# Designing a nanobody against a YgjP-like metallopeptidase domain-containing protein

Target sequence: MITPEQFKEDVRAWAEEVGVEPKEIHLRRMKRKIGSCSSKGRLTFDRSLLEESDEMRSEAIIHELLHLKYPNHGTMFRILVDAYLRKGTVKRSGKERNSADEIV

Starting nanobody, numbered sequentially along the chain: QVQLQESGGGLVQPGGSLRLSCAASGFTGEIFSSSWVRQAPGEGREWVSSIYDFTGATFYAKSVKGRFTIARDNVKNTLYLLMDSLKSDDTAVYYCAKFFYDGGSFRISWGQGTQVTVSS

This is the structural model for those sequences.
């Protein structure tokens, strides 16, 4: 379990990696969503993410951040989610970034 | 209504094998990923493995890589976790989860869990 402050720091860290700047980051209780991205750059996440693993949180975070660049779930969106998830897994396994294998 | 149901857990000896299943029903939208997450008594949730549905790419926690295999059967709508070389540290409740997009909403669904106990 992490704090709301740590969660927002993680969102900002992923935002830097993805190359986007969300205008607002909110944690709320959401009934039918795990996250959303408004057309004005407002990210909202469900508070249940605070209790999840880093990897499950990262998937939700990356998904919403990429909507700042790609409003639809087209091929580029899906490939980039995969690439960033793979990149996050390498970092958490104790290996630092390998520039030859880095995607984006 | 979206449902996930795990099965295949049980008691095994160290070094043993199990196959977990997660049957999915009621998904009308687009599935982005399918995952296994475990929780041991008194511990937080630990991510085990994921498969990303579009590319079929698989991801594993360091603690299980080389021993566990995530797989899916899209005809049966079933996710599997093939567990080999089981250790006492693998004792946990195993949950499946799916991220999906339905009616303009990005959502996650969880199963109820299946117990795996590795004991001599």
């Amino acid at each position: 379990m992490i704090t709301p402050e740590q969660f927002k720091e993680d969102v900002r860290a992923w935002a830097e990696e993805v190359g986007v700047e969300p205008k607002e980051i909110h944690l709320r209780r959401m009934k039918r969503k795990i996250g959303s991205c408004s057309s004005k750059g407002r990210l909202t996440f469900d508070r249940s993410l605070l209790e999840e693993s880093d990897e499950m949180r990262s998937e939700a975070i990356i998904h919403e951040l990429l909507h700042l660049k790609y409003p639809n779930h087209g091929t580029m969106f899906r490939i980039l989610v995969d690439a960033y998830l793979r990149k996050g897994t390498v970092k958490r396994s104790g290996k630092e970034r390998n520039s030859a294998d880095e995607i984006v | 209504q979206v449902q996930l149901q795990e099965s295949g857990g049980g008691l095994v000896q160290p070094g043993g094998s199990l196959r977990l299943s997660c049957a999915a029903s009621g998904f009308t939208g687009e599935i982005f990923s399918s995952s296994w997450v475990r929780q041991a008594p008194g511990e937080g949730r630990e991510w085990v493995s994921s498969i990303y549905d579009f590319t079929g790419a698989t991801f594993y926690a360091k603690s299980v890589k080389g021993r566990f295999t995530i797989a899916r059967d899209n005809v049966k709508n079933t996710l599997y976790l093939l567990m080999d070389s089981l250790k006492s540290d693998d004792t946990a409740v195993y949950y499946c989860a799916k991220f999906f997009y339905d009616g303009g909403s990005f959502r996650i669904s969880w199963g109820q869990g299946t117990q795996v106990t590795v004991s001599s």

All structures and outcomes described here are a model's predictions, plausible but untested by experiment.

## CDR3 and its neighbours

Benchmarked against the starting design, the variant with Phe59 to Val and Phe99 to Arg ranked far lower for predicted binding. In CDR3, Phe99 had lain against the target's Ile34, Met56, Glu59 and Ala60. Arginine formed a salt bridge with Glu59 but lost Ala60, and its charge may have suited this largely nonpolar patch poorly. In CDR2, the smaller Val59 lost contact with target Arg86.

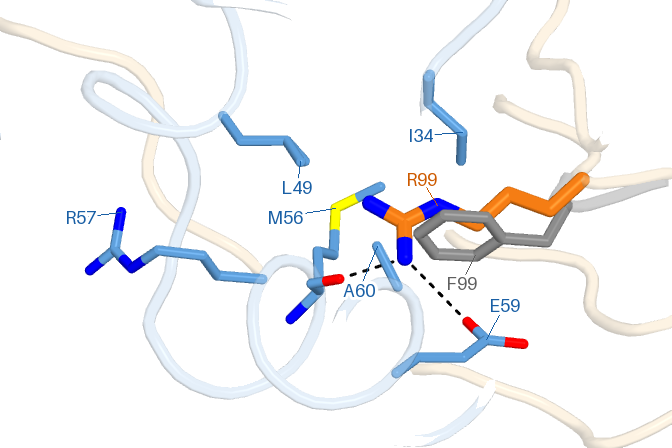
Phe99 to Arg, with the old side chain gray, the new one orange, and target residues including Ile34, Met56 and Glu59 blue. Throughout, dashed lines are the polar contacts of just the one model drawn; the text follows the consensus of the predictions, so the two can differ.

For the variant with Ala57 to Gln, Phe99 to Leu and Arg107 to Val, predicted binding deteriorated sharply. The nanobody could not be placed reliably on the target, so contacts offered no explanation. The starting design was retained.

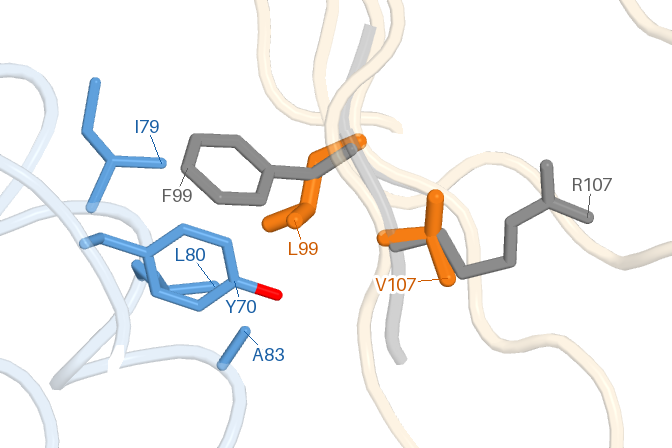
Phe99 to Leu and Arg107 to Val, with the old binder overlaid on the new pose near target Tyr70, Ile79, Leu80 and Ala83.

Consider Arg107 to Tyr with Ile108 to Leu, which improved modelled binding. Arg107 had hydrogen-bonded to the backbone of target Arg32, but brought like charges together. Tyrosine rested against target Arg32 and Lys33, presumably relieving the repulsion, while Leu108 kept target Ile34 and added Met56. Both mutations were carried forward.

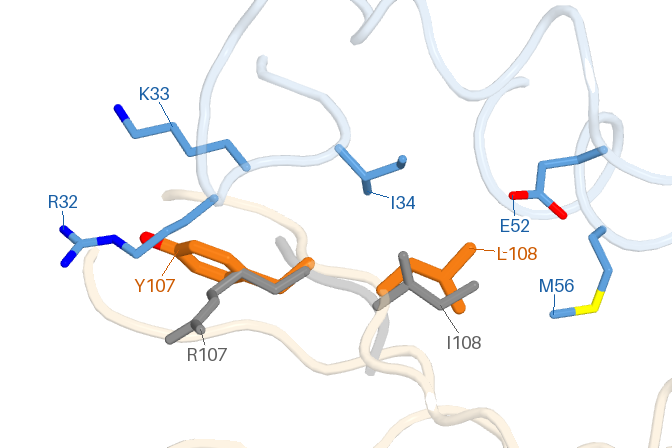
Arg107 to Tyr and Ile108 to Leu beside target Arg32, Lys33, Ile34 and Met56.

With Ser33 to Gly, Tyr101 to Phe and Ser105 to Ala, predicted binding went down steeply. Each mutation removed a hydroxyl group. The hydrogen bonds from Ser33 to target Glu59 and from Ser105 to target Lys33 disappeared, which may explain the decline, whereas Phe101 still met target His73.

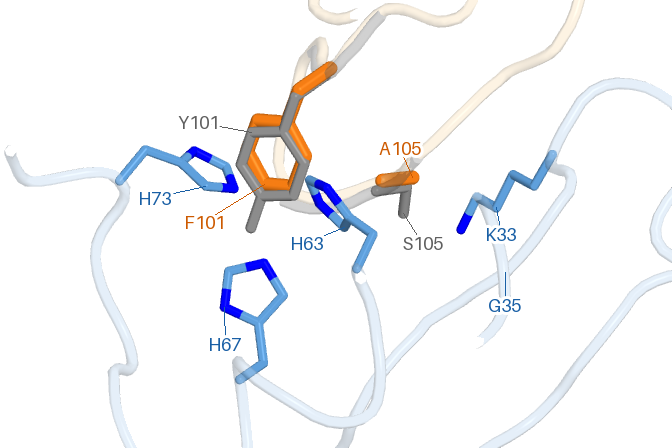
Tyr101 to Phe and Ser105 to Ala near target Lys33, His63, His67 and His73.

Ala57 to Ser with Phe106 to Leu appeared to leave predicted affinity higher. Alanine had only grazed target Asp82, whereas serine hydrogen-bonded to it and to Arg86. Leu106 preserved the backbone pairing with the target strand at Ile34 and Gly35, and added packing against Gly35. Either mutation could have helped, and this became the best design so far.

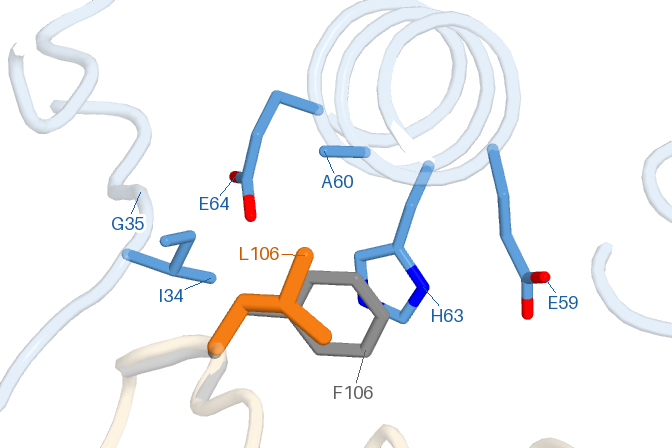
Phe106 to Leu among target Ile34, Gly35, Ala60 and His63.

## CDR1 and CDR2 along the target helices

Against the best design so far, Phe32 to Leu with Ser57 to Gly ranked about equally for predicted binding. Leu32 kept target His73 but lost His63 and Phe77, and Gly57 gave up the hydrogen bonds to target Asp82 and Arg86. These losses did not explain the level outcome, and the variant was set aside.

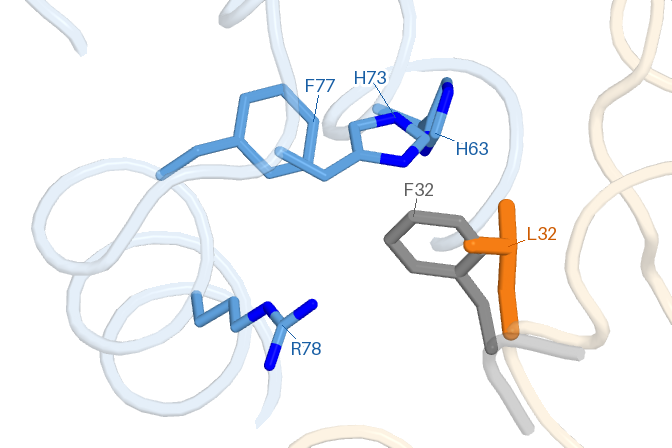
Phe32 to Leu near target His63, His73, Phe77 and Arg78.

For the variant with Phe59 to Asp and Leu108 to Met, computed binding deteriorated. The Phe59 ring had covered target Leu85, Arg86 and Thr89, whereas aspartate reached only Thr89, with a hydrogen bond. Met108 exchanged target Met56 for Glu52. Reduced nonpolar contact at either site was a plausible cause.

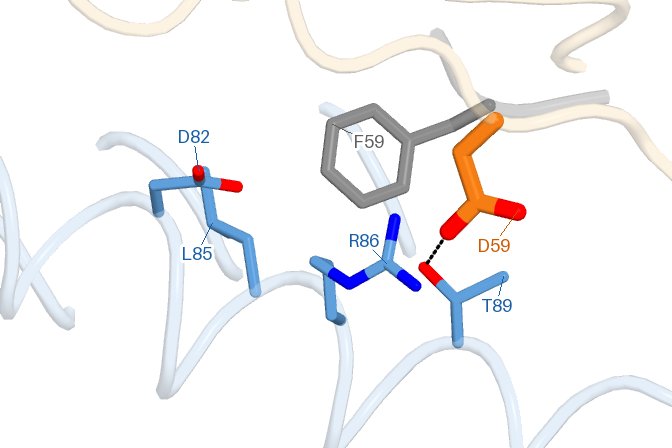
Phe59 to Asp facing target Asp82, Leu85, Arg86 and Thr89.

Consider Tyr52 to Arg with Phe54 to Tyr, which left predicted binding about the same. Arg52 gained salt bridges with target Glu59 and Asp82, and Tyr54 added a hydrogen bond to target Thr75. The cost of stripping water from these polar groups may have offset the gains. Neither mutation was kept.

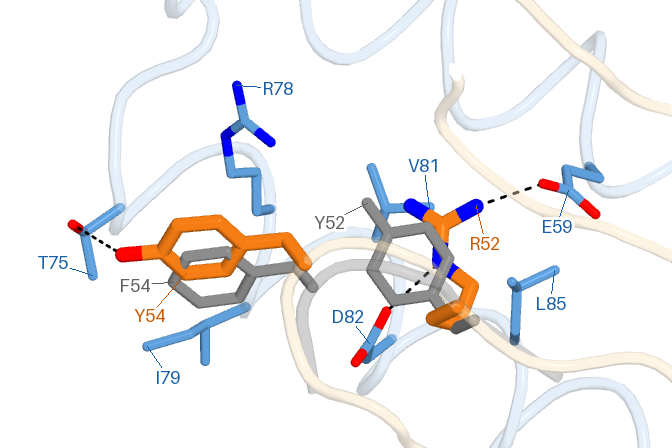
Tyr52 to Arg and Phe54 to Tyr near target Glu59, Thr75, Arg78 and Asp82.

With Phe32 to Leu, Tyr52 to Leu and Ser105 to Gly, predicted binding went up. Leu52 stayed on target Asp82 and traded Val81 for Leu85. Nearby, binder Phe54 picked up Val81 and the backbone of binder Thr58 hydrogen-bonded to target Arg86, suggesting a better-seated CDR2. Leu32 lost target Phe77, and Gly105 only brushed target Lys33 and Gly35. All three were carried forward, their separate contributions unresolved.

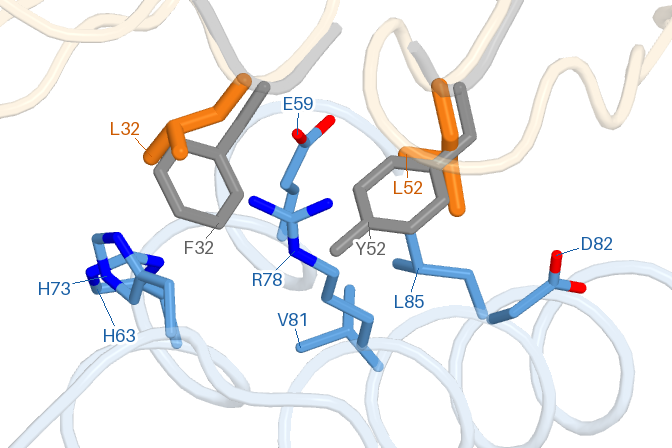
Tyr52 to Leu and Phe32 to Leu with target His63, His73, Asp82 and Leu85.

## CDR2 and the target's basic patches

Leu52 to Ser, Thr58 to Lys and Tyr107 to Ser seemed to leave predicted affinity lower. Ser52 no longer reached target Leu85, and Lys58 lost the backbone hydrogen bond to target Arg86. Ser107 replaced the ring's packing against target Arg32 and Lys33 with a hydrogen bond to the Arg32 backbone, apparently too little compensation.

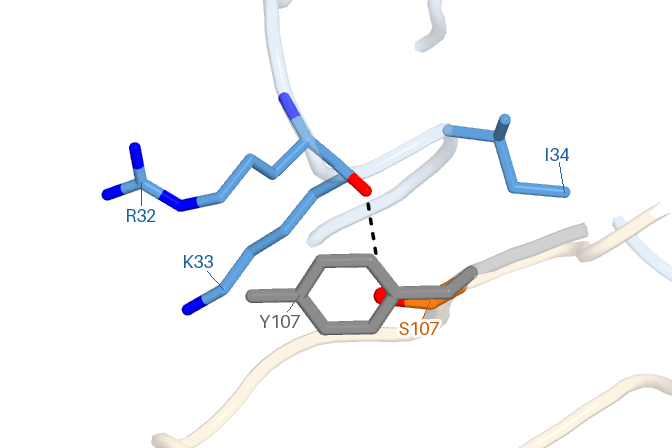
Tyr107 to Ser beside target Arg32, Lys33 and Ile34.

Compared with the best design so far, Glu30 to Tyr with Phe59 to Glu ranked far lower for predicted binding. Tyr30 still touched target His73 and Arg78, but lacked glutamate's hydrogen bond to the former and salt bridge to the latter. Glu59 left target Leu85 and Arg86 for Thr89. Both the lost charge pairing and the lost aromatic surface could have contributed.

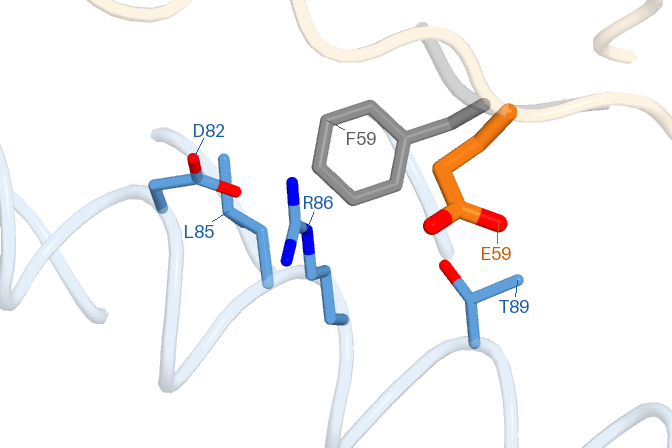
Phe59 to Glu facing target Asp82, Leu85, Arg86 and Thr89.

For the variant with Ser35 to Phe, Thr55 to Lys and Leu106 to Val, modelled binding weakened. Lys55 lost threonine's hold on target Arg78 and Asp82, and the shorter Val106 kept the backbone pairing but missed target Ala60. Phe35 touched target Met56 and Glu59, perhaps crowding out the binder's Val37 and Trp47, which both lost Met56.

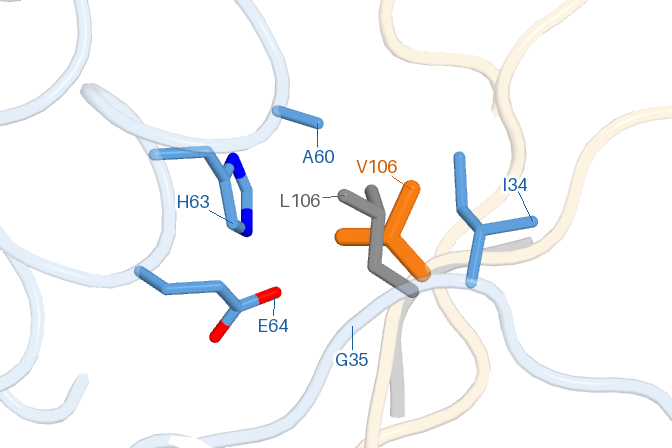
Leu106 to Val among target Ile34, Gly35, Ala60 and His63.

Consider Thr58 to Lys with Tyr107 to Ser, which worsened predicted binding even with Leu52 intact. Position 58 again lost its backbone bond to target Arg86, and position 107 its packing against target Arg32 and Lys33. The pair was therefore unfavorable without any mutation at 52.

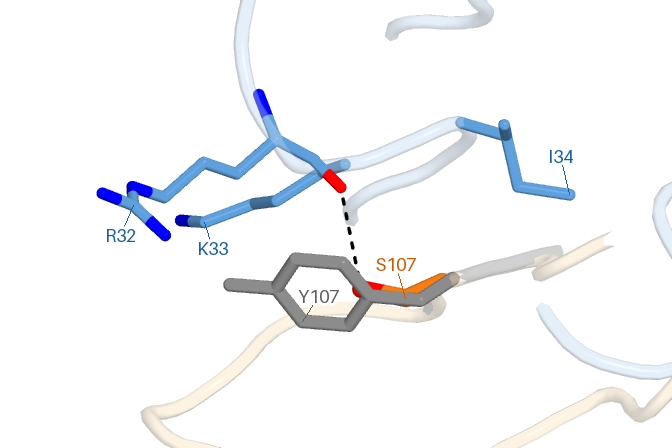
Tyr107 to Ser with target Arg32, Lys33 and Ile34.

With Gly104 to Phe and Tyr107 to Ala, predicted binding went down. Alanine was too short to replace tyrosine against target Arg32 and Lys33, and the new ring at 104 merely skimmed Lys33. Binder Leu32 also lost target His63 and His73, so the cause may have extended beyond CDR3.

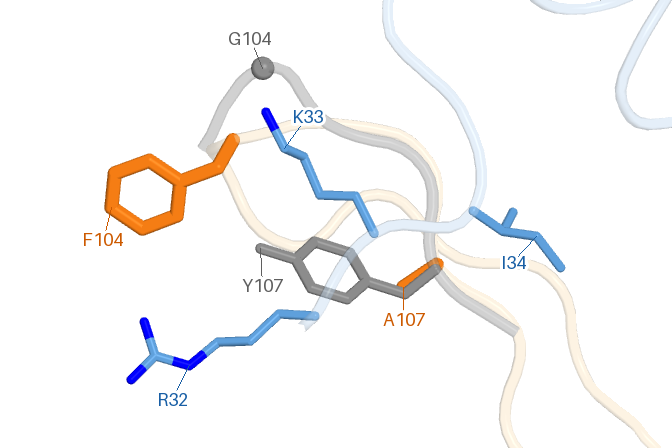
Tyr107 to Ala and Gly104 to Phe near target Arg32, Lys33 and Ile34.

## CDR1 and the target's acidic residues

Ile31 to Pro with Gly105 to Ala appeared to leave predicted affinity about where it was. Position 31 made no lasting contact in either form, and Ala105 only firmed up a glancing contact with target Lys33, consistent with peripheral roles. The variant was not adopted.

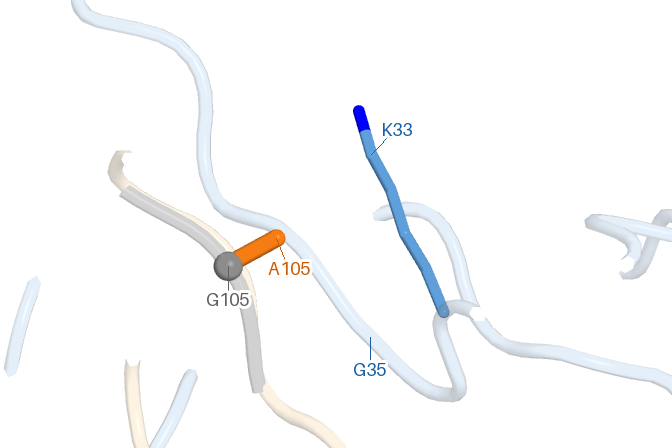
Gly105 to Ala beside target Lys33 and Gly35.

Benchmarked against the best design so far, Glu30 to Asp with Ser33 to Asp ranked lower for predicted binding. Asp30 preserved the hydrogen bond to target His73 and the salt bridge with target Arg78. Asp33 replaced a hydrogen bond to target Glu59 with a close approach of negative charges, making it the likelier cause.

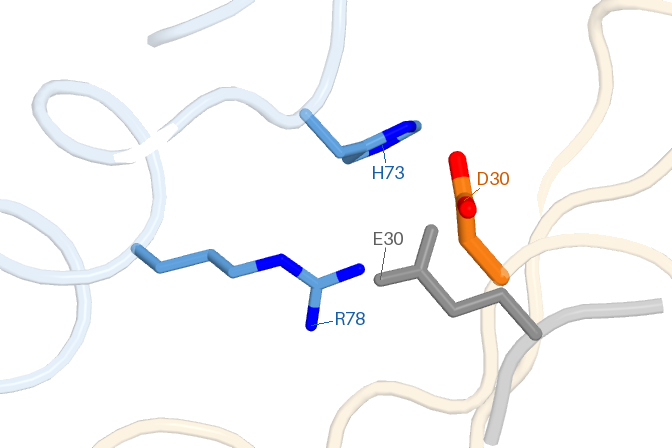
Glu30 to Asp beside target His73 and Arg78.

For the variant with Leu52 to Asp and Tyr107 to Ser, predicted binding deteriorated greatly. Asp52 lost target Leu85 and placed its charge near target Asp82, while Ser107 again gave up tyrosine's packing. The other variants carrying Ser107 had fallen less, suggesting an added penalty from repulsion at 52.

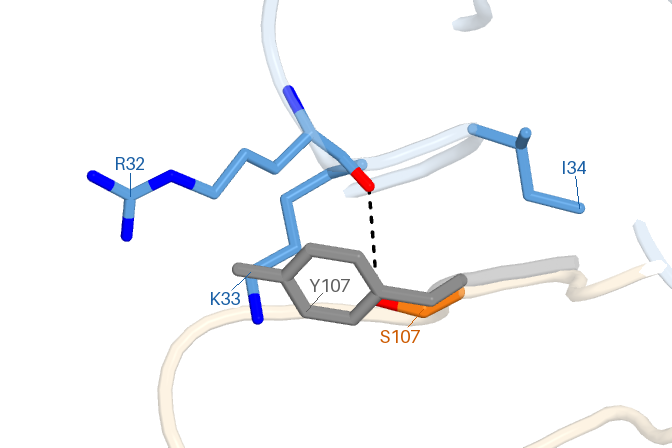
Tyr107 to Ser near target Arg32, Lys33 and Ile34.

## The whole interface

The best design overall combined Phe32 to Leu, Tyr52 to Leu, Ala57 to Ser, Ser105 to Gly, Phe106 to Leu, Arg107 to Tyr and Ile108 to Leu. It ranked far above the start for predicted binding, with a confidently modelled interface.

Final sequence: QVQLQESGGGLVQPGGSLRLSCAASGFTGEILSSSWVRQAPGEGREWVSSILDFTGSTFYAKSVKGRFTIARDNVKNTLYLLMDSLKSDDTAVYYCAKFFYDGGGLYLSWGQGTQVTVSS

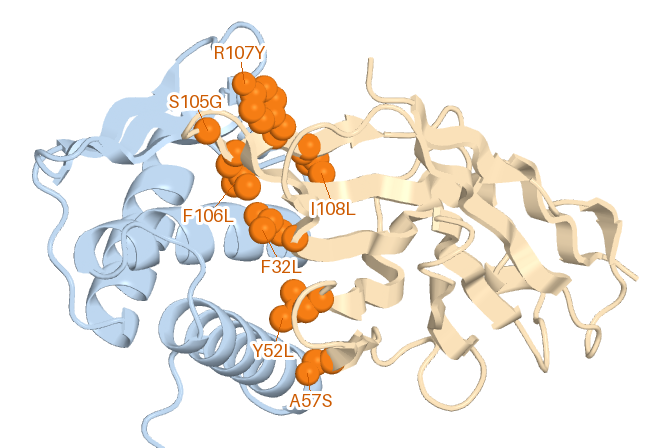
The final complex, with the target pale blue, the binder pale orange and side chains that differ from the start as orange spheres.

Because mutations were always combined, preferences at single positions remain inferences. The predictions favor a nonpolar core, with binder Phe99, Leu106 and Leu108 covering the target's Ile34, Met56 and Ala60, and the backbone at 106 paired with the target strand. They also favor Tyr107 against target Arg32 and Lys33, and Leu52 and Phe59 around target Leu85, although arginine at 52 was tolerated in place of tyrosine.

Around this core, they favor an acidic residue at 30 for target Arg78, and small hydroxyl-bearing residues at 33 for target Glu59 and at 55, and less clearly 57, for target Asp82. They disfavor acidic side chains at binder positions 33, 52 and 59, arginine at 99, and small replacements for the rings at 59 and 107.